Biochemist: The target is the chloroplast ferredoxin-thioredoxin reductase catalytic chain from Pentapetalae: MNWSCSTATTCGISSSSSCFSCPPKTPSFRSVIRASKVEPSDKSVEIMRKFSEQYARKSGTYFCVDKGVTSVVIKGLADHKDSLGAPLCPCRHYDDKAAEAGQGFWNCPCVPMRERKECHCMLFLTPDNDFAGKDQTISLEEIRETTANM

The starting design is an 85-residue minibinder: SERAYRIARRMALRRLREFYKDKPVQFRERIDMERYGDFMINVEIEVEIWYPKLDDLEGFRRIERETFDLAKELEDEIREYLLNN

This is the structural model for those sequences.
């Protein structure tokens, strides 16, 4: 129940993390275990990748036969999430991206996609679409490989 | 909801404390939870451990593996709980 640590705050270790750490005073093996093994620089891409996989499953849609399309769109969503605070559709022109991100109509999954399964990025394709692949998954490695020269 | 997050956090902590109860390990956890609409929850669990038996590297590595498996199980369980609550 009580997790306060009297020795961690006196060790002279850096600020917030050391203040909440309670390391033992005796020698020990130490390890930090993370079940999700994604580097901080890829975090937004990983979030949008998982988002896209989950929504494809929920909506009964598939990624493009060309995973390069899927990869570029996922990175575009991640970029907009980082820069605008919302996953504004990356495949459209906007006079004012911040205003559109605030309004939300084109934030993924956009209103046309939610209502009519109409994805202008070709990210979420209905099975009868000529460009629909058979996959609802895409790995972070695939995204890196298909967008490495960009 | 905020209540669901509190319940999920408490569930995870109880499981971690029970897991380490009879082991020579001190631990500290960090649980991050983010909701994205009604179809996705991102859950990330980090567990820091300290194992004092320096002559038992094999035991330390076993606990590392078991900790990873438990953390992954908990992430999945929390995600499922929060999607339904």
């Amino acid at each position: 129940m009580n997790w306060s640590c009297s020795t961690a705050t006196t060790c002279g270790i850096s600020s917030s993390s050391s203040c909440f750490s309670c390391p033992p005073k005796t020698p020990s093996f130490r390890s930090v275990i993370r079940a999700s093994k994604v580097e901080p620089s890829d975090k937004s891409v990983e979030i949008m990748r998982k988002f896209s996989e989950q929504y494809a499953r929920k909506s009964g849609t598939y990624f493009c036969v060309d995973k390069g399309v899927t990869s570029v769109v996922i990175k575009g969503l991640a970029d907009h999430k980082d820069s605008l605070g919302a996953p504004l559709c990356p495949c459209r022109h906007y006079d004012d991206k911040a205003a559109e991100a605030g309004q939300g109509f084109w934030n993924c999954p956009c209103v046309p996609m939610r209502e009519r399964k109409e994805c202008h990025c070709m990210l979420f394709l209905t099975p009868d679409n000529d460009f629909a692949g058979k996959d609802q998954t895409i790995s972070l490695e695939e995204i890196r490989e298909t967008t490495a020269n960009m | 909801s905020e209540r669901a997050y509190r319940i999920a956090r408490r569930m995870a902590l109880r499981r971690l404390r029970e897991f380490y109860k009879d082991k020579p390990v001190q631990f500290r956890e960090r649980i991050d939870m983010e909701r994205y609409g009604d179809f996705m929850i991102n859950v990330e669990i980090e567990v820091e451990i300290w194992y004092p038996k320096l002559d038992d590297l094999e035991g330390f590595r076993r606990i590392e593996r078991e900790t990873f498996d438990l953390a992954k199980e908990l992430e999945d369980e929390i995600r499922e709980y929060l999607l339904n609550n």

Where do they meet?

Structural biologist: The binder's second strand pairs with the target strand spanning Phe29 to Ile33, and its second helix packs alongside. Binder Tyr36, Phe39 and Met40 cover a helical target surface around Ile47 and Phe51. All structures and binding effects here are computed estimates, untested by experiment.

Biochemist: With that as our reference, how's binding affected by Glu48Ile and Leu54Phe?

Structural biologist: Very negatively, in the prediction. In the reference, binder Glu48 forms a salt bridge with target Arg30, and binder loop residue Leu54 rests against target Pro27, Ser28 and Phe29. Lost charge or crowding could matter, but this design cannot be placed reliably.

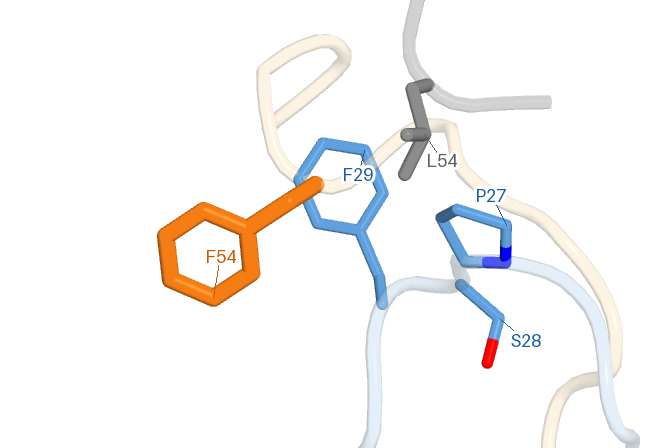
Leu54Phe overlaid on the earlier pose, with the old side chain gray, the new one orange, and target Pro27, Ser28 and Phe29 blue. Each close-up shows one of several predicted models, with close polar atoms joined by dashes; the description keeps to bonds found in a majority of the models.

Biochemist: Do Ile49Ala and Thr67Trp make this a better binder?

Structural biologist: No, a much worse one is predicted. Both original residues touch target Ile33, one from the second strand and one from the second helix. Shrinking one and enlarging the other may spoil that fit, though no dependable pose emerges.

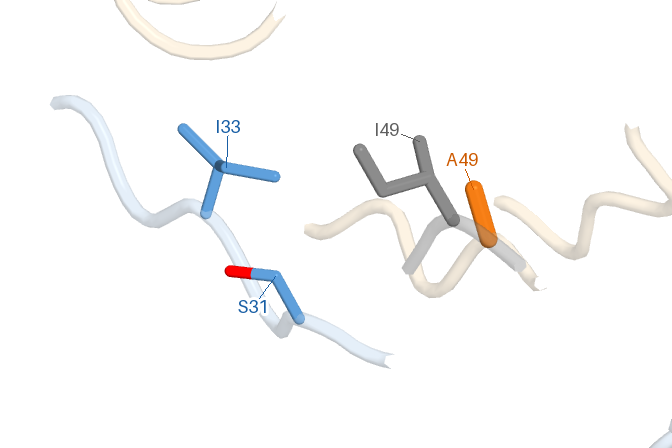
Ile49Ala overlaid on the earlier pose, beside target Ser31 and Ile33.

Biochemist: Is the design with Glu46Tyr, Trp50Glu and Tyr51Leu a downgrade from the reference?

Structural biologist: Yes, a predicted downgrade, with an uncertain pose. It removes the acid paired with target Arg34, the ring against target Pro23, Pro24 and Arg30, and the ring against target Phe29. Any of these could contribute.

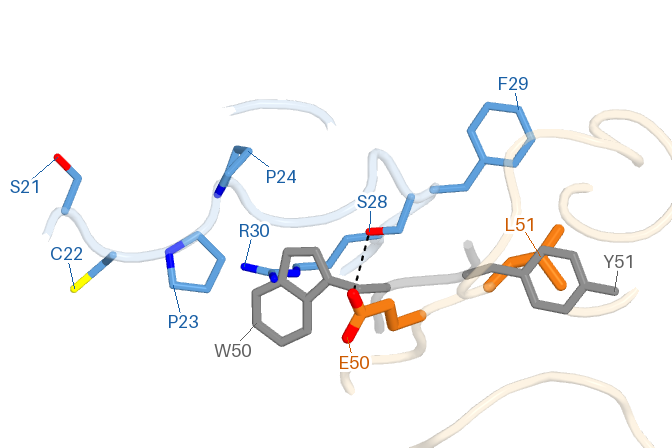
Trp50Glu and Tyr51Leu near target Pro23, Pro24, Phe29 and Arg30.

Biochemist: Is Tyr36Gln neutral as far as binding goes?

Structural biologist: No, it's predicted to be highly detrimental. This first-strand tyrosine lies against target Ile47 and Lys81. Glutamine probably cannot replace its broad packing surface here, although the resulting arrangement is unclear.

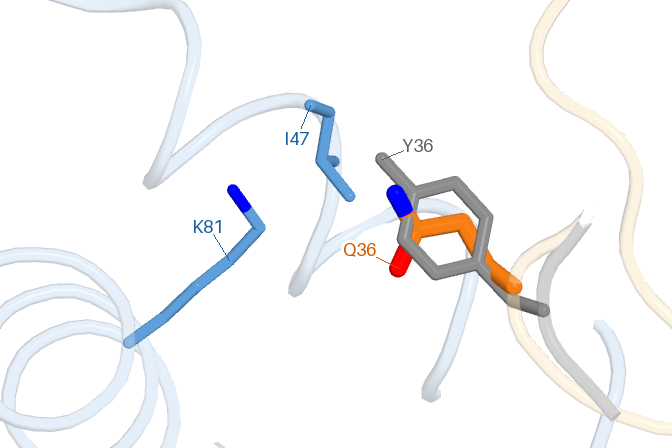
Tyr36Gln overlaid on the earlier pose, beside target Ile47 and Lys81.

Biochemist: How's binding affected by Met40Trp, Glu44Leu and Leu57Met?

Structural biologist: Negatively, by prediction. The original residues respectively touch target Lys50 and Phe51, pair with target Lys43, and touch target Phe29. Leucine cannot keep that salt bridge, but without a trustworthy pose the cause stays open.

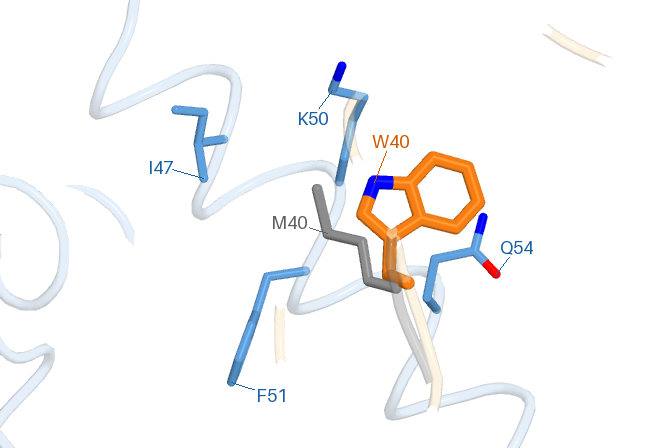
Met40Trp overlaid on the earlier pose, near target Lys50, Phe51 and Gln54.

Biochemist: Does Phe39Tyr make it a better binder?

Structural biologist: No, predicted binding is about the same, so the reference stays. The ring keeps target Pro109 but trades target Phe51, Gln54, Tyr55 and Lys58 for packing and a hydrogen bond with target Arg114. Gains and losses seem to balance.

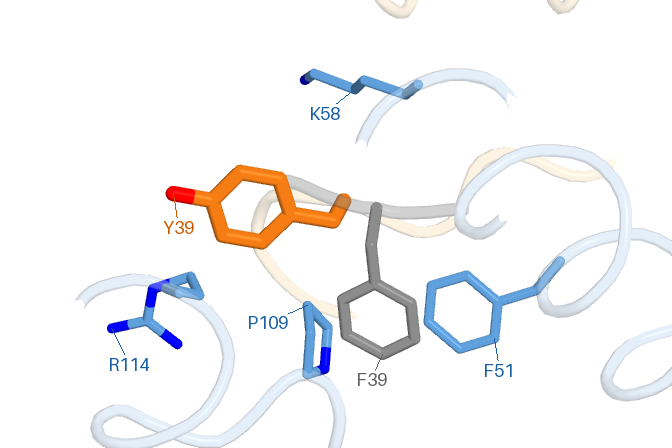
Phe39Tyr near target Phe51, Pro109 and Arg114, with the old binder overlaid on the new pose.

Biochemist: Should Glu29Val be considered a downgrade?

Structural biologist: No, a predicted upgrade, and it becomes the reference. The first-strand glutamate has no consistent partner, whereas valine packs against target Thr9 and their backbones hydrogen-bond. Valine favors strand geometry, which may encourage this pairing. The pose shifts, bringing the binder's first helix against target Trp3 and Thr7.

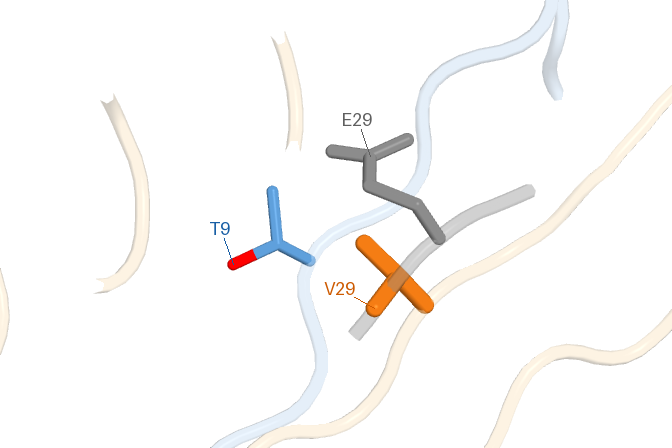
Glu29Val beside target Thr9.

Biochemist: Are Tyr5Ile, Trp50Tyr and Glu80Leu neutral together?

Structural biologist: No, they're very detrimental in the model. Binder position 5 loses target Thr7 and Thr9, and the first helix leaves target Trp3 as the pose moves. The smaller ring at binder position 50 exchanges target Pro23 and Ser28 for Phe20, while binder position 80 loses only a glancing contact.

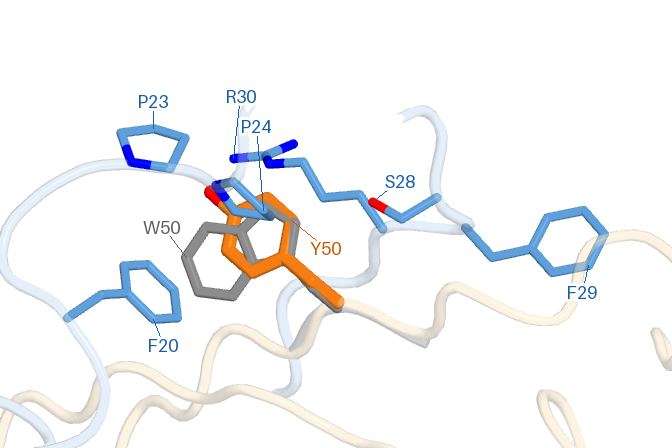
Trp50Tyr among target Phe20, Pro23, Pro24 and Arg30.

Biochemist: How's binding affected by Asp56Glu and Phe68Pro?

Structural biologist: It's predicted to suffer badly. Binder Asp56 only grazes target Phe29, so has little to lose. Binder position 68 keeps target Ile33 but loses Ala35. Proline lacks the backbone hydrogen a helix needs, making it the likelier, though unproven, cause.

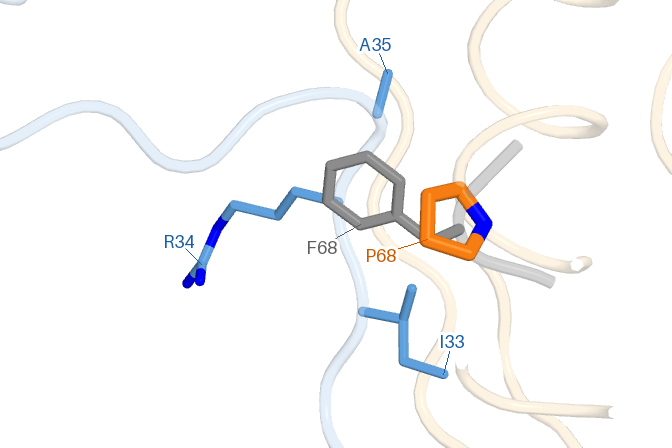
Phe68Pro beside target Ile33, Arg34 and Ala35.

Biochemist: Does Arg9Pro make a better binder?

Structural biologist: No, a worse one is expected. This position loses target Thr9, and its first-helix neighbors lose target Trp3 and Thr7. Proline plausibly distorts the helix that presents them.

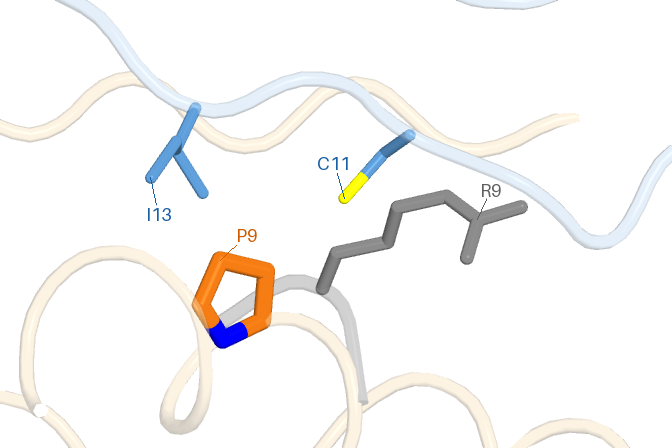
Arg9Pro near target Cys11 and Ile13, with the old binder overlaid on the new pose.

Biochemist: Should we count Arg9Leu with Tyr36Thr as a downgrade?

Structural biologist: No, essentially a lateral move in predicted binding, and neither edit is kept. Leucine preserves the contact with target Thr9, while threonine loses target Ile47 and only brushes Lys81. A new salt bridge from binder Glu34 to that lysine may compensate. This reference apparently can spare the tyrosine.

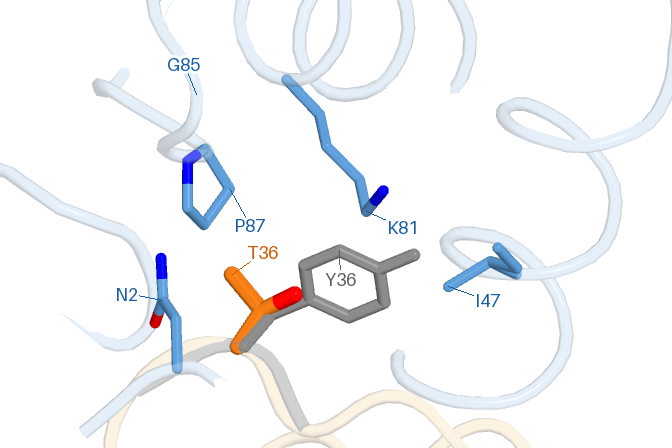
Tyr36Thr near target Ile47, Lys81 and Pro87.

Biochemist: Is Met40Leu with Glu75Thr a neutral change?

Structural biologist: No, the prediction is strongly unfavorable. In the reference, binder Met40 nestles against target Met48, Phe51 and Pro87, while binder Glu75 hydrogen-bonds to target Ser36 and pairs with Lys50. Branching or lost charge could be responsible, but no reliable pose distinguishes them.

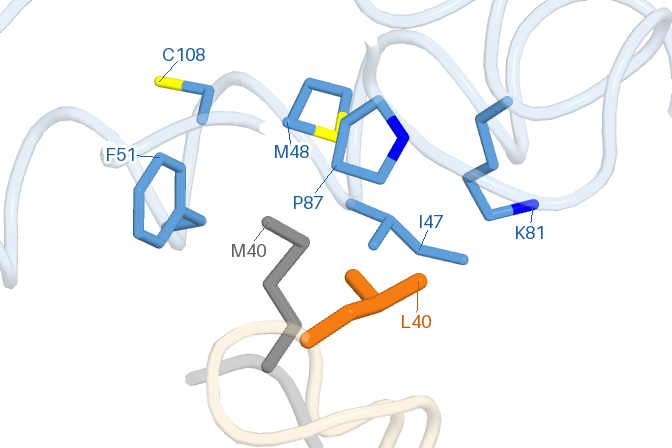
Met40Leu overlaid on the earlier pose, near target Met48, Phe51 and Pro87.

Biochemist: How do Met33Arg, Arg35Val and Arg79Lys affect binding?

Structural biologist: Negatively, according to the model. Binder positions 33 and 35 lose backbone pairing and packing with target Cys5 and Trp3, suggesting that this end of the strand peels away as the pose shifts. Binder position 79 loses its hydrogen bond to target Gln54 and remains near the similarly charged target Lys50.

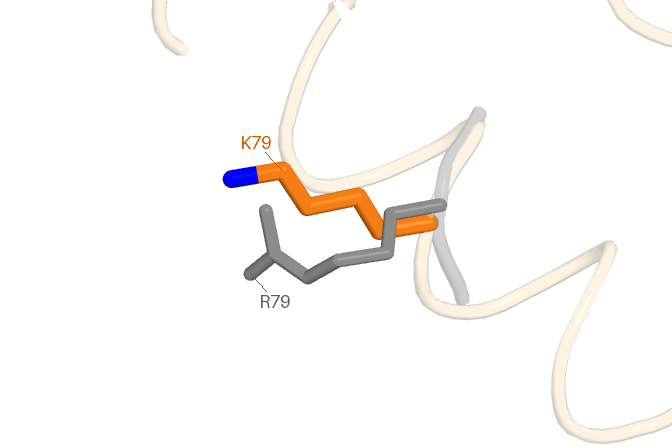
Arg79Lys with the old binder overlaid on the new pose and no target residue close enough to draw.

Biochemist: Does Asn42Asp improve the binder?

Structural biologist: No, it's predicted to be little different, and asparagine stays. This second-strand position swaps packing against target Ile47 for a salt bridge with target Lys43. Losses elsewhere, along target Thr9 to Cys11, may offset that attraction.

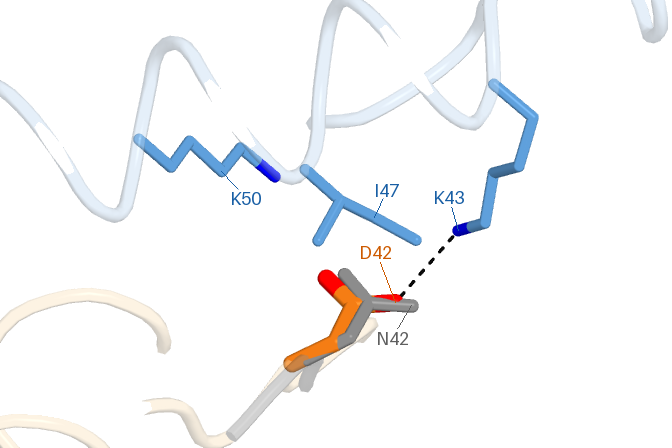
Asn42Asp near target Lys43, Ile47 and Lys50.

Biochemist: Would Arg9Glu with Met40Phe be a downgrade?

Structural biologist: No, a computed upgrade, and both enter the reference. The pose shifts, with phenylalanine against target Lys50, Phe51 and Gln54, where aromatic packing may help. Binder Tyr36 gains target Met48 and Phe51, and binder Asp38 pairs with target Lys58. The glutamate merely skims target Ser17 and the first helix loses contacts, but neither edit's contribution is isolated.

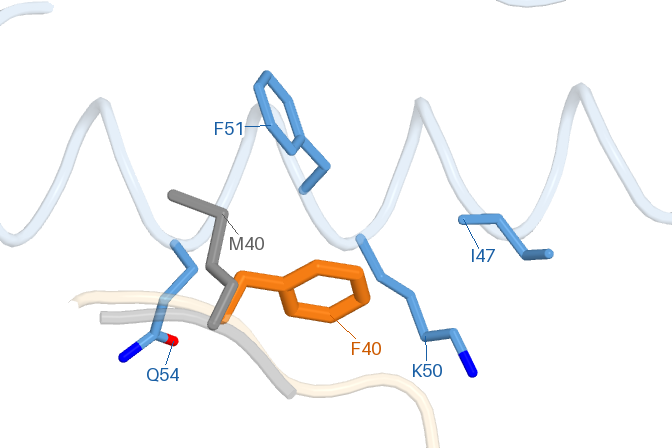
Met40Phe near target Lys50, Phe51 and Gln54, with the old binder overlaid on the new pose.

Biochemist: Are Tyr5Leu, Pro52Gln and Phe68Gln neutral for binding?

Structural biologist: No, they're predicted to be beneficial, and this design becomes the reference. In a shifted pose, binder Leu5 lies along target Cys5, Ser6 and Thr7, whereas the previous reference's tyrosine has no stable contact. Binder Gln68 gives up target Arg34 and Lys37, but its amide can hydrogen-bond to the backbone of target Ala35. Binder position 52 stays peripheral. The credit belongs to the set.

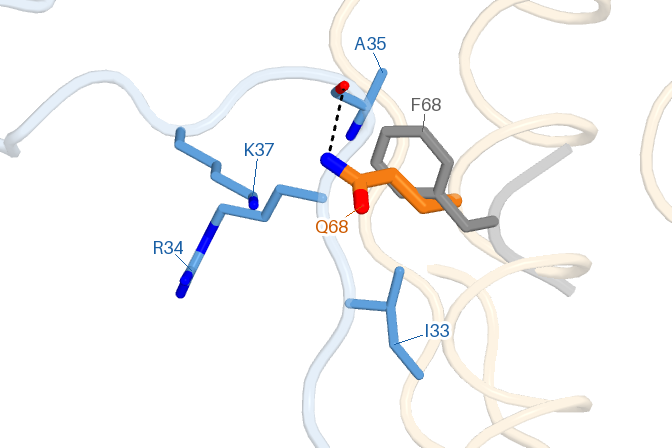
Phe68Gln beside target Ile33, Arg34, Ala35 and Lys37.

Biochemist: How's binding affected by Asn42Met?

Structural biologist: Very negatively, in the model. Methionine still touches target Ile47 but loses the hydrogen bond to target Lys50, and binder Tyr36 and Phe39 lose some packing. Given the tolerance for aspartate earlier, this position seems to prefer a short polar side chain.

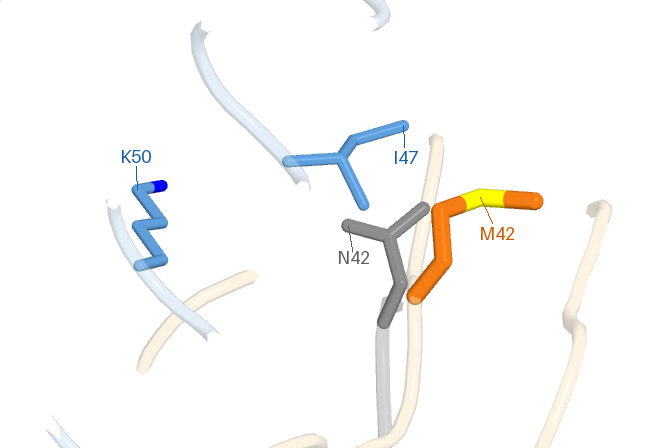
Asn42Met beside target Ile47 and Lys50.

Biochemist: Do Leu5Gln and Gln26Ala make a better binder?

Structural biologist: No, a worse one is predicted. Binder position 5 loses target Ser6, and binder position 26 trades target Gly12 for Phe20. The backbone bond between binder Phe27 and target Cys11 also disappears, suggesting frayed strand pairing.

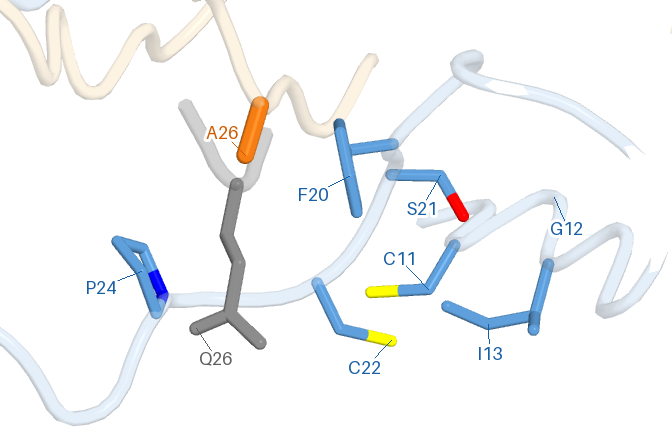
Gln26Ala near target Cys11, Gly12, Phe20 and Pro24.

Biochemist: Which design is best overall?

Structural biologist: The one carrying Tyr5Leu, Arg9Glu, Glu29Val, Met40Phe, Pro52Gln and Phe68Gln. Its predicted binding is far better than the starting design's, and its interface is modeled with confidence.

Its sequence is: SERALRIAERMALRRLREFYKDKPVQFRVRIDMERYGDFFINVEIEVEIWYQKLDDLEGFRRIERETQDLAKELEDEIREYLLNN

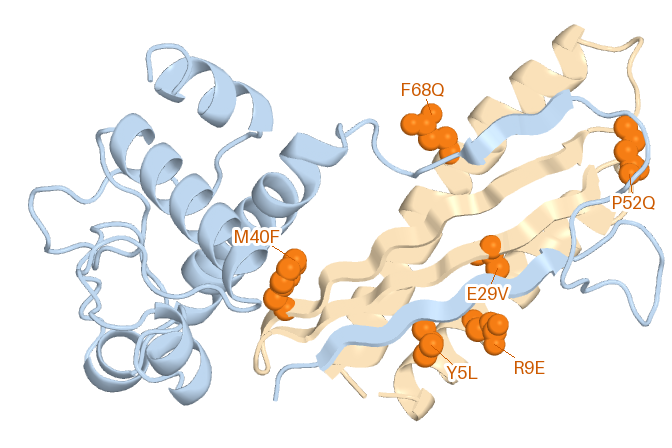
The final complex, with the target pale blue, the binder pale orange, and side chains that differ from the start as orange spheres.

Biochemist: So what does this target want from a binder?

Structural biologist: The predictions favor backbone pairing with two target strands. Binder residues 27 to 35 follow target Cys11 back to Trp3, with strand-friendly valine at binder position 29 and Leu5 packing nearby. Binder Val47, Ile49 and Tyr51 pair with target Ile33, Ser31 and Phe29.

They also favor aromatic rings at binder positions 36, 39 and 40 around target Phe51, and a short polar residue at binder position 42. The best design keeps binder acids 46 and 48 opposite target Arg34 and Arg30, binder Trp50 against the target's prolines, and a hydrogen-bonding side chain at binder position 68, though support for these comes from grouped edits.

The predictions argue against putting proline in the binder's helices, methionine at its position 42 or glutamine at 36, and against edit combinations that strip packing and salt bridges from its paired strands.